# Mutating a minibinder against an HSP90-like ATPase domain

The target is a histidine kinase/HSP90-like ATPase domain-containing protein from Actinomycetota.

Target sequence: MTRSRRRRSSPVDPMVNVELQIPARSPYVGVVRLALSSLARTAGMDEEALDDLKIAVSEACANAVLAGEEAGSDEAITVHWIEDGERLMVDIADPSGSPPDPDAAELDTGGFSSRLVMSRALLETLVDSCEIESVPTGGIRTRLVVNRPAG

Starting minibinder: MSEEEFLNLSREELVEALRERLKEFDKEFDGVKTFPIYLQMEISESSEELIEAILKHVRKLAEENGLRVEVELETNDEGPRISLKITLTEEEEE

Structure prediction before any mutation:
């Protein structure tokens, strides 16, 4: 079998932009994990960071599946993989996620549910940056950022 | 486990707690054919590996759940872009 070198140093990393839409059902979250594994290895991510990213994305997708079940919604989860020379970003759009309670916006929670606040805290231990924001048209978006190793 | 207890866990403990929670989440639900899986990307050397990995997993998922897999590759006339549509359907009633 002809084997080509898979690893090489890139002086300029191209923008990579992959969009994956899945049904908001738990069996399909495995598709996201598999896609991320393939994309992350191509991008040169080390295995420990990849394992952590897969857990973080799985949690964000789980939140979206649960929100869809609660809302009785059929809307898809959208996962967007973005690379540049310094960062890897994963956006998870959950159209059924609960917006923050405006009456509780002054609280430490910012009006978000305790589940989402807890998820954000957990995800921030796994990736370099995690933000959960409401979307004006409805739902929430989770943004996960992993900085590339300097090497 | 309470929220306060979660917030006080070490990184390793958090990872293990999440893995355990996600294991319960990953238990099988009925496969749903309400809408397909879509993958959109530009054609590259890595796109074939990604597509193969996704299809292998989806076929395994379909087999485990008694579902059929239909795959459509849609290309845009404007350029080298892949739009892959994967649909899982229930088998016909016996």
């Amino acid at each position: 079998m002809t084997r080509s070198r898979r690893r090489r140093s890139s002086p300029v990393d191209p923008m990579v932009n992959v969009e994956l839409q899945i049904p908001a059902r738990s069996p399909y979250v495995g598709v996201v994990r598999l896609a991320l594994s393939s994309l992350a290895r191509t991008a040169g991510m080390d295995e420990e960071a990849l394992d952590d990213l897969k857990i973080a994305v799985s949690e964000a997708c789980a939140n979206a599946v649960l929100a869809g079940e609660e809302a009785g919604s059929d809307e898809a989860i959208t996962v967007h993989w973005i690379e540049d020379g310094e960062r890897l970003m994963v956006d998870i759009a959950d159209p059924s996620g609960s917006p923050p309670d405006p009456d509780a916006a002054e609280l430490d929670t910012g009006g978000f549910s305790s589940r989402l606040v807890m998820s954000r805290a957990l995800l921030e231990t796994l990736v370099d940056s995690c933000e959960i924001e409401s979307v004006p048209t409805g739902g929430i978006r989770t943004r996960l950022v992993v900085n590339r190793p300097a090497g | 486990m309470s929220e306060e207890e979660f917030l006080n866990l070490s990184r390793e403990e958090l990872v293990e707690a999440l893995r355990e929670r996600l294991k319960e989440f990953d238990k099988e639900f009925d496969g749903v054919k309400t809408f397909p899986i879509y993958l959109q990307m530009e054609i590259s050397e890595s796109s074939e590996e990604l597509i193969e990995a996704i299809l292998k997993h989806v076929r395994k998922l379909a087999e485990e759940n008694g579902l059929r897999v239909e795959v459509e590759l849609e290309t845009n006339d404007e350029g080298p872009r892949i739009s892959l549509k994967i649909t899982l359907t229930e088998e016909e009633e016996e």

Every structure and binding outcome here comes from computation, not experiment.

## Arg11Lys and Gln40Arg

As a result of Arg11Lys and Gln40Arg, predicted affinity increases. In the binder's second helix, Lys11 keeps the salt bridge to target Asp52 but loses a hydrogen bond to the target's Thr125 backbone. On the binder's first strand, Arg40 retains backbone pairing with target Glu19 and adds side-chain contact and a salt bridge. That charge pair is the likelier benefit, though neither mutation is tested alone. Both carry forward.

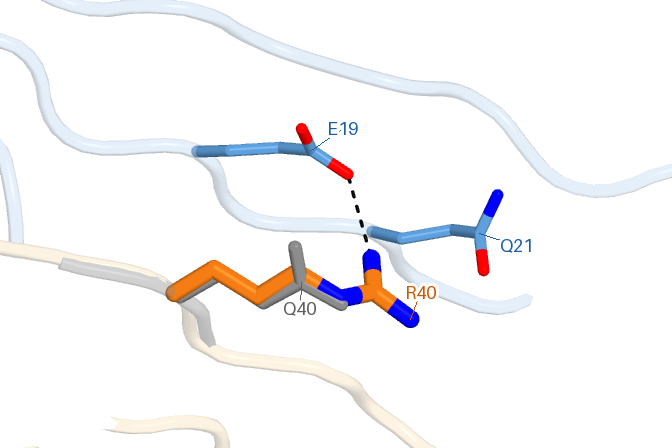
Gln40Arg beside target Glu19 and Gln21, with the old side chain gray, the new one orange and target residues blue. Here and below, any dashes link polar atoms that lie close in one sampled model; only those that persist from model to model count as bonds in the text.

## Tyr38Ile and Leu50Tyr

With Tyr38Ile and Leu50Tyr, the target is expected to find the binder a far looser partner. No reliable bound structure emerges. Previously, binder Tyr38 pairs with target Gln21 along the strand, while Leu50, in the third helix, rests against target Ala35 and Leu39. A bulky tyrosine may not fit between the helices. Both mutations are dropped.

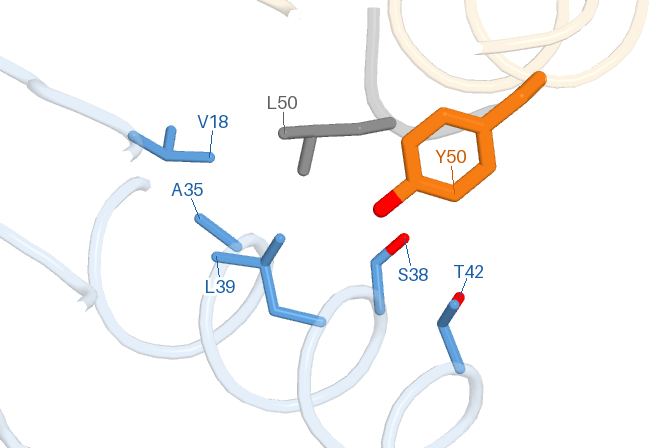
Leu50Tyr overlaid on the earlier pose, near target Ala35, Ser38 and Leu39.

## Glu49Asp and Ala53Ile

The Glu49Asp/Ala53Ile variant is predicted to associate about as readily as the best design so far. In the binder's third helix, the shorter Asp49 loses a faint contact with target Ser38, and Ile53 meets target Leu34 just as alanine does. The larger side chain seems tolerated but finds no new partner. Neither is kept.

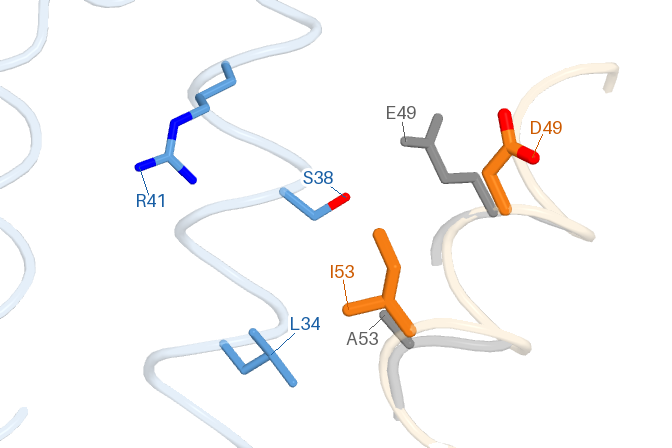
Ala53Ile and Glu49Asp with target Leu34, Ser38 and Arg41.

## Tyr38Leu and Met41Trp

The Tyr38Leu/Met41Trp variant is expected to lose much of its affinity. Both positions lie on the binder's first strand, where Tyr38 meets target Gln21 and Met41 meets target Val18. Tryptophan could crowd this strand pairing, but the variant has no trustworthy placement from which to tell. Both are discarded.

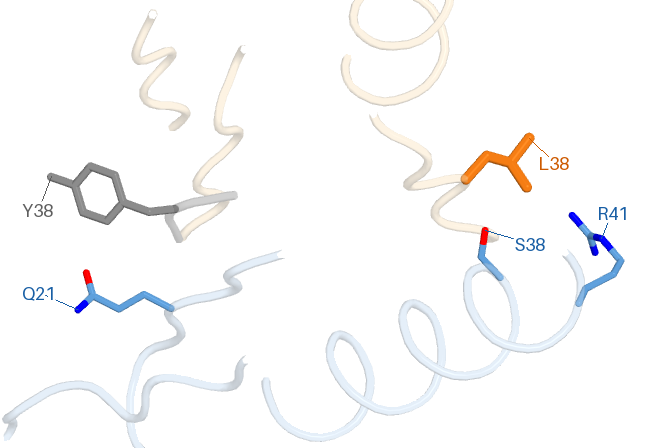
Tyr38Leu overlaid on the earlier pose, with target Gln21, Ser38 and Arg41.

## Glu3Gln and Phe35Trp

The Glu3Gln/Phe35Trp variant binds about as well as the best design so far, by prediction. Binder residue 3, in the first helix, touches target Met118 with or without its charge. In the binder's loop, Trp35 stays against target Pro23 and trades target Ala76 for Asp74, apparently an even exchange. Neither carries forward.

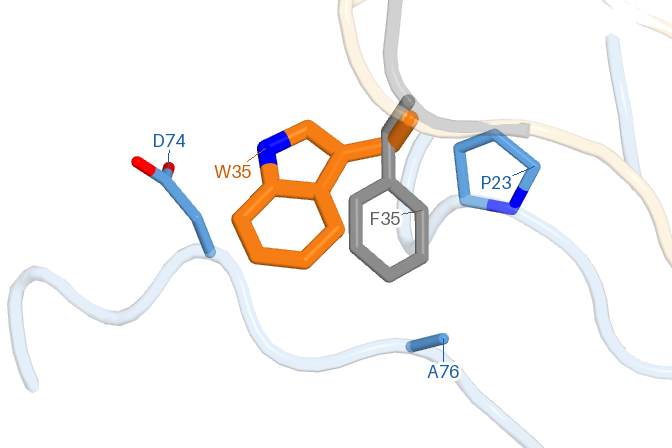
Phe35Trp among target Pro23, Asp74 and Ala76.

## Ser46Tyr and Ile54Arg

Modeling suggests that, with Ser46Tyr and Ile54Arg, the binder loses a great deal of affinity. Its position on the target becomes uncertain. In the original third helix, little Ser46 sits against target Thr42, and Ile54 against target Val31. A large ring at the first site or a charge facing valine at the second could be responsible. Both are dropped.

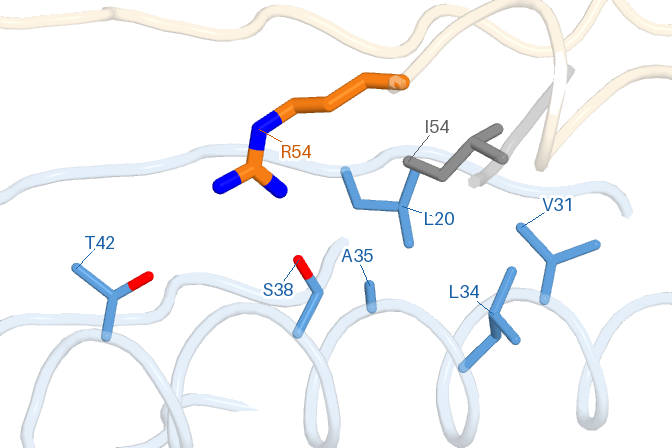
Ile54Arg overlaid on the earlier pose, near target Leu20, Val31, Leu34 and Ala35.

## Glu28Arg and Phe35Tyr

With Glu28Arg and Phe35Tyr, computed affinity rises. In the binder's loop, Glu28's backbone hydrogen bond to target Ser26 gives way to a salt bridge from Arg28 to target Glu69. Tyr35 meets target Pro23 and Asp74, as tryptophan does in the earlier candidate, so the charge reversal seems the more likely contributor. Both join the best design so far.

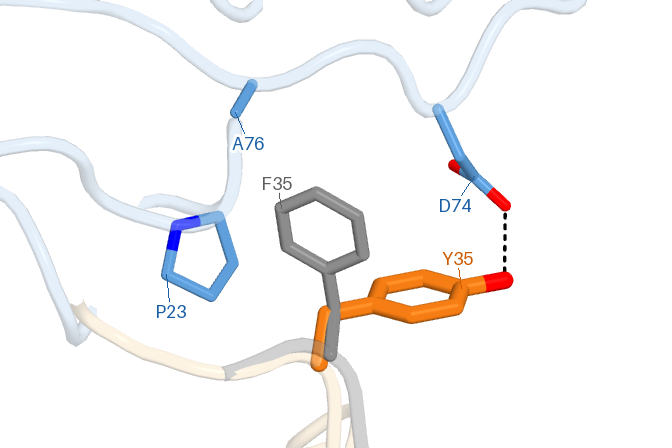
Phe35Tyr with target Pro23, Asp74 and Ala76.

## Leu14Gln and Tyr38Ile

Introducing Leu14Gln and Tyr38Ile makes the binder a looser predicted partner. In its second helix, Leu14 lies against target Leu122 and Thr125, which Gln14 only grazes, a plausible cost. Binder Ile38 preserves the backbone pairing and side-chain contact with target Gln21. That hints that Leu50Tyr is the main trouble in the earlier candidate containing Ile38. Neither mutation is retained.

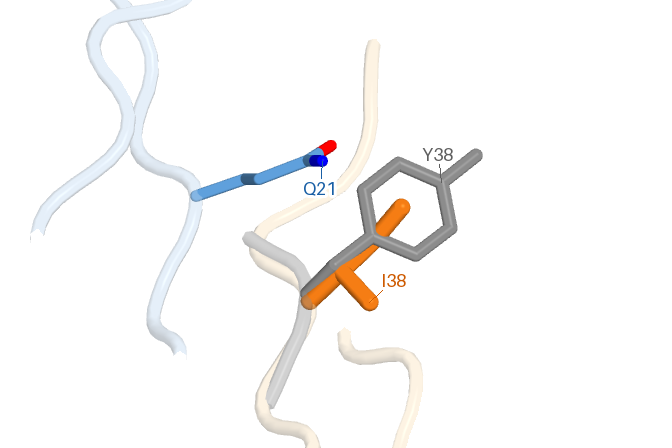
Tyr38Ile beside target Gln21.

## Asp30Tyr and Glu42Pro

The Asp30Tyr/Glu42Pro variant should, by the model, associate about as readily as the best design so far. Tyr30 reaches from the binder's loop to target Glu69, where aspartate has no stable partner. On the binder's strand, residue 42 only brushes target Asn17 either way. The added contact brings no evident net benefit, and both mutations are left behind.

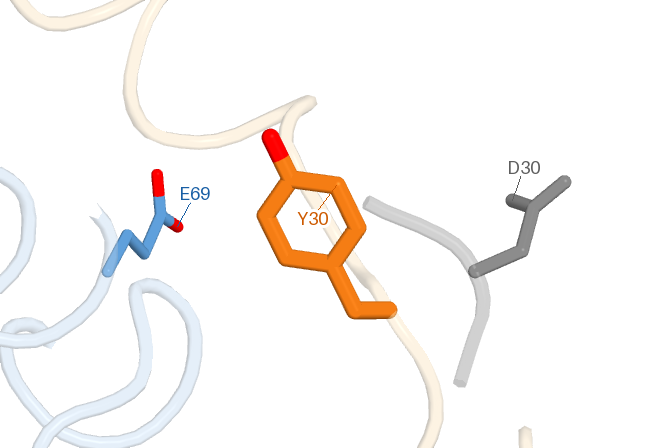
Asp30Tyr near target Glu69, with the previous binder overlaid on the new pose.

## Leu50Met and Leu61Arg

The Leu50Met/Leu61Arg variant is predicted to lose affinity sharply. In the binder's third helix, Met50 keeps leucine's contacts with target Ala35 and Leu39 and adds Ser38. Further along, Leu61 covers target Pro27 and Tyr28, whereas Arg61 loses the tyrosine and scarcely reaches the proline. Giving up that nonpolar contact is the likelier cause. Both are discarded.

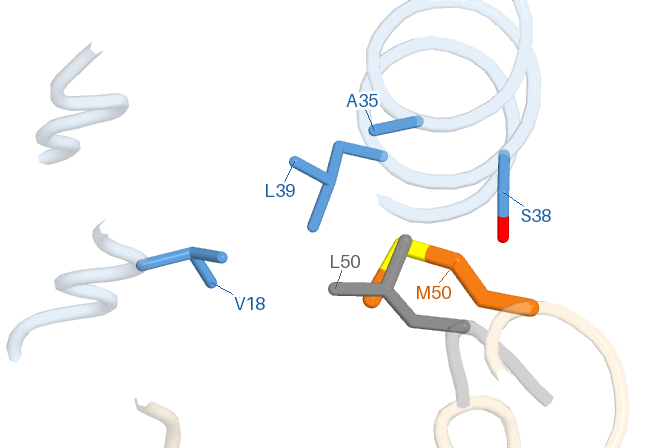
Leu50Met among target Val18, Ala35, Ser38 and Leu39.

## Leu14Ser and Glu49Met

The Leu14Ser/Glu49Met variant binds better, according to the prediction. Binder Ser14 still contacts target Leu122 and Thr125 and adds a hydrogen bond to Thr125. Nearby, binder Val15 and Ala17 gain contacts with target Leu126 and Leu122, respectively. Serine's small size may let the helix settle closer, which glutamine would not allow. Binder Met49 remains peripheral, just brushing target Ser38. Both carry forward.

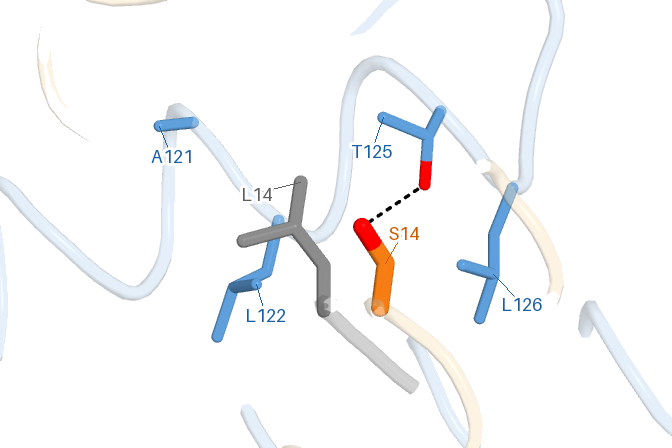
Leu14Ser with target Ala121, Leu122, Thr125 and Leu126.

## Ala17Ser and Arg28Phe

Modeling suggests that Ala17Ser with Arg28Phe costs affinity. In the binder's second helix, the more polar Ser17 loses alanine's contact with target Leu122. Phe28 retains the loop's backbone hydrogen bond to target Ser26 but cannot form a salt bridge with target Glu69. Either loss could matter, and neither mutation stays.

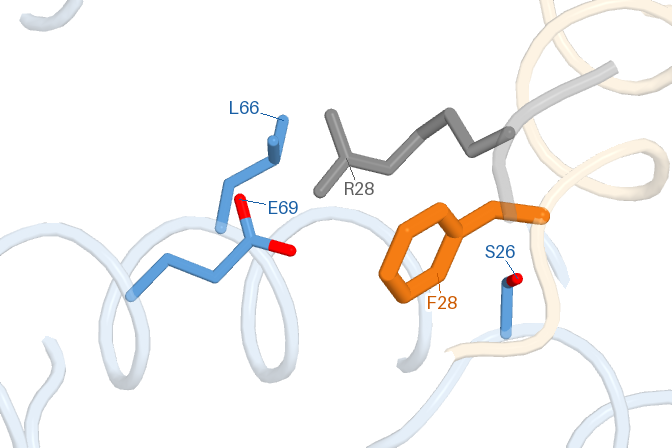
Arg28Phe near target Ser26, Leu66 and Glu69.

## Ser14Asn and Pro36Thr

Following Ser14Asn and Pro36Thr, predicted affinity falls. Binder Asn14 still touches target Leu122 but loses Thr125 and its hydrogen bond, while binder Val15 and Ala17 lose their contacts too. This fits the idea that polarity helps here only in a very small side chain. Binder loop residue 36 stays marginal to target Gln21 and Pro23. Both are dropped.

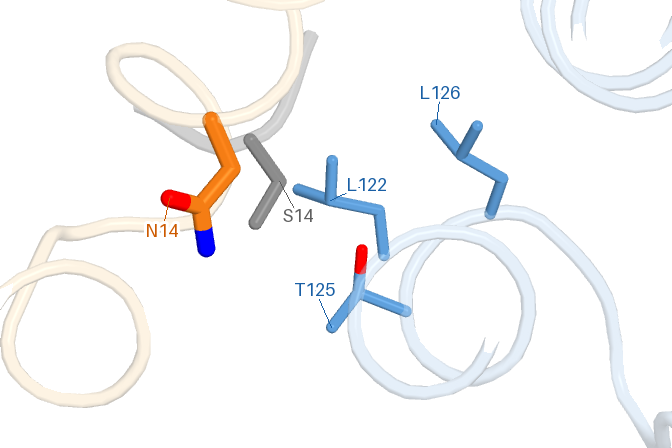
Ser14Asn beside target Leu122, Thr125 and Leu126.

## Leu18Tyr and Gly31Asn

With Leu18Tyr and Gly31Asn, the target is expected to hold the binder more loosely. From the binder's second helix, Leu18 spans target Ile55, Glu59, Leu122, Leu123 and Leu126. Tyr18 gains a hydrogen bond to target Ser58 but abandons the leucines, probably a poor trade. In the binder's loop, Asn31 loses glycine's slight contacts with target Pro27 and Tyr28. Neither is kept.

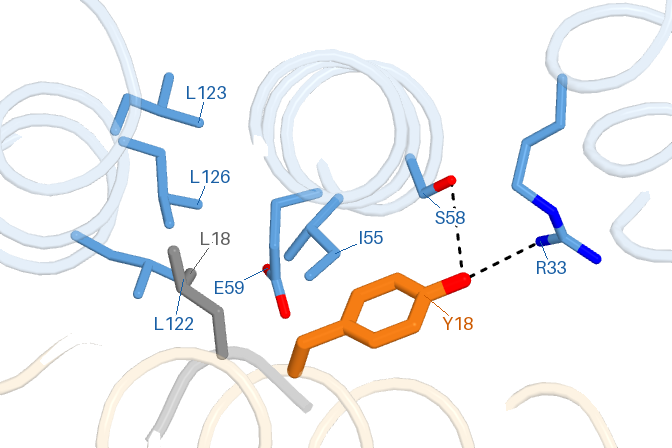
Leu18Tyr among target Ile55, Ser58, Glu59, Leu122, Leu123 and Leu126.

## Leu9Ile and Arg21Ala

The Leu9Ile/Arg21Ala variant is predicted to associate far less readily than the best design so far. Binder Ile9, in a loop, loses only glancing contacts with target Leu122 and Thr125. In the second helix, Ala21 gives up arginine's salt bridge to target Glu59 and its hydrogen bonds to target Ser119 and the Arg115 backbone. Those interactions seem to outweigh any repulsion from Arg115's charge. Both are discarded.

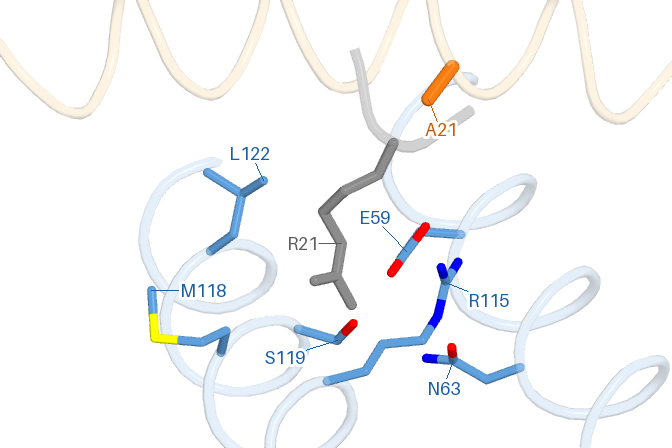
Arg21Ala with target Glu59, Arg115 and Ser119.

## What the target wants from a binder

The best design overall carries Arg11Lys, Leu14Ser, Glu28Arg, Phe35Tyr, Gln40Arg and Glu49Met. It is predicted to bind far better than the starting design, with a confidently modelled interface.

Final sequence: MSEEEFLNLSKEESVEALRERLKEFDKRFDGVKTYPIYLRMEISESSEMLIEAILKHVRKLAEENGLRVEVELETNDEGPRISLKITLTEEEEE

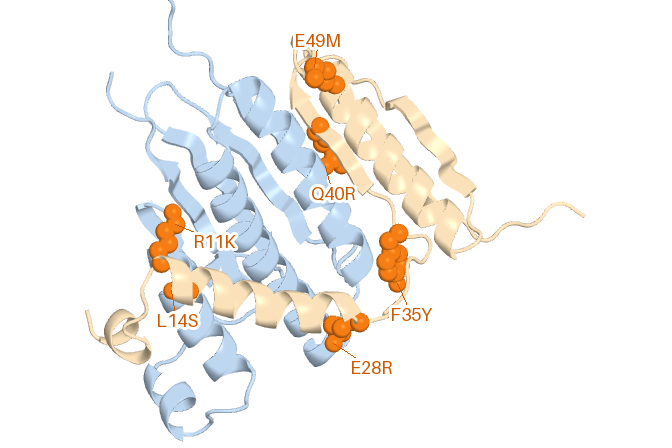
The final complex, with the target pale blue, the binder pale orange and side chains that differ from the start as orange spheres.

The predictions favor positive binder side chains facing the target's acidic residues: Lys11 at Glu48 and Asp52, Arg21 at Glu59, Arg28 at Glu69, and Arg40 at Glu19. Against target Leu122, Thr125 and Leu126, they favor a small hydrogen-bonding serine at binder position 14, with nonpolar Ala17 and Leu18 alongside.

The modelled interface also rests on backbone pairing from binder residues 38 and 40 to target Gln21 and Glu19. The binder's third helix supplies aliphatic side chains, with Leu50 and Ile54 against target Val31, Ala35 and Leu39, and Leu61 over target Pro27 and Tyr28.

The predictions disfavor candidates with large rings at binder positions 18, 41, 46 or 50, arginine at 54 or 61, an amide side chain at 14, or no arginine at 21. Since every mutation is tested with a partner, these preferences for individual positions remain inferences.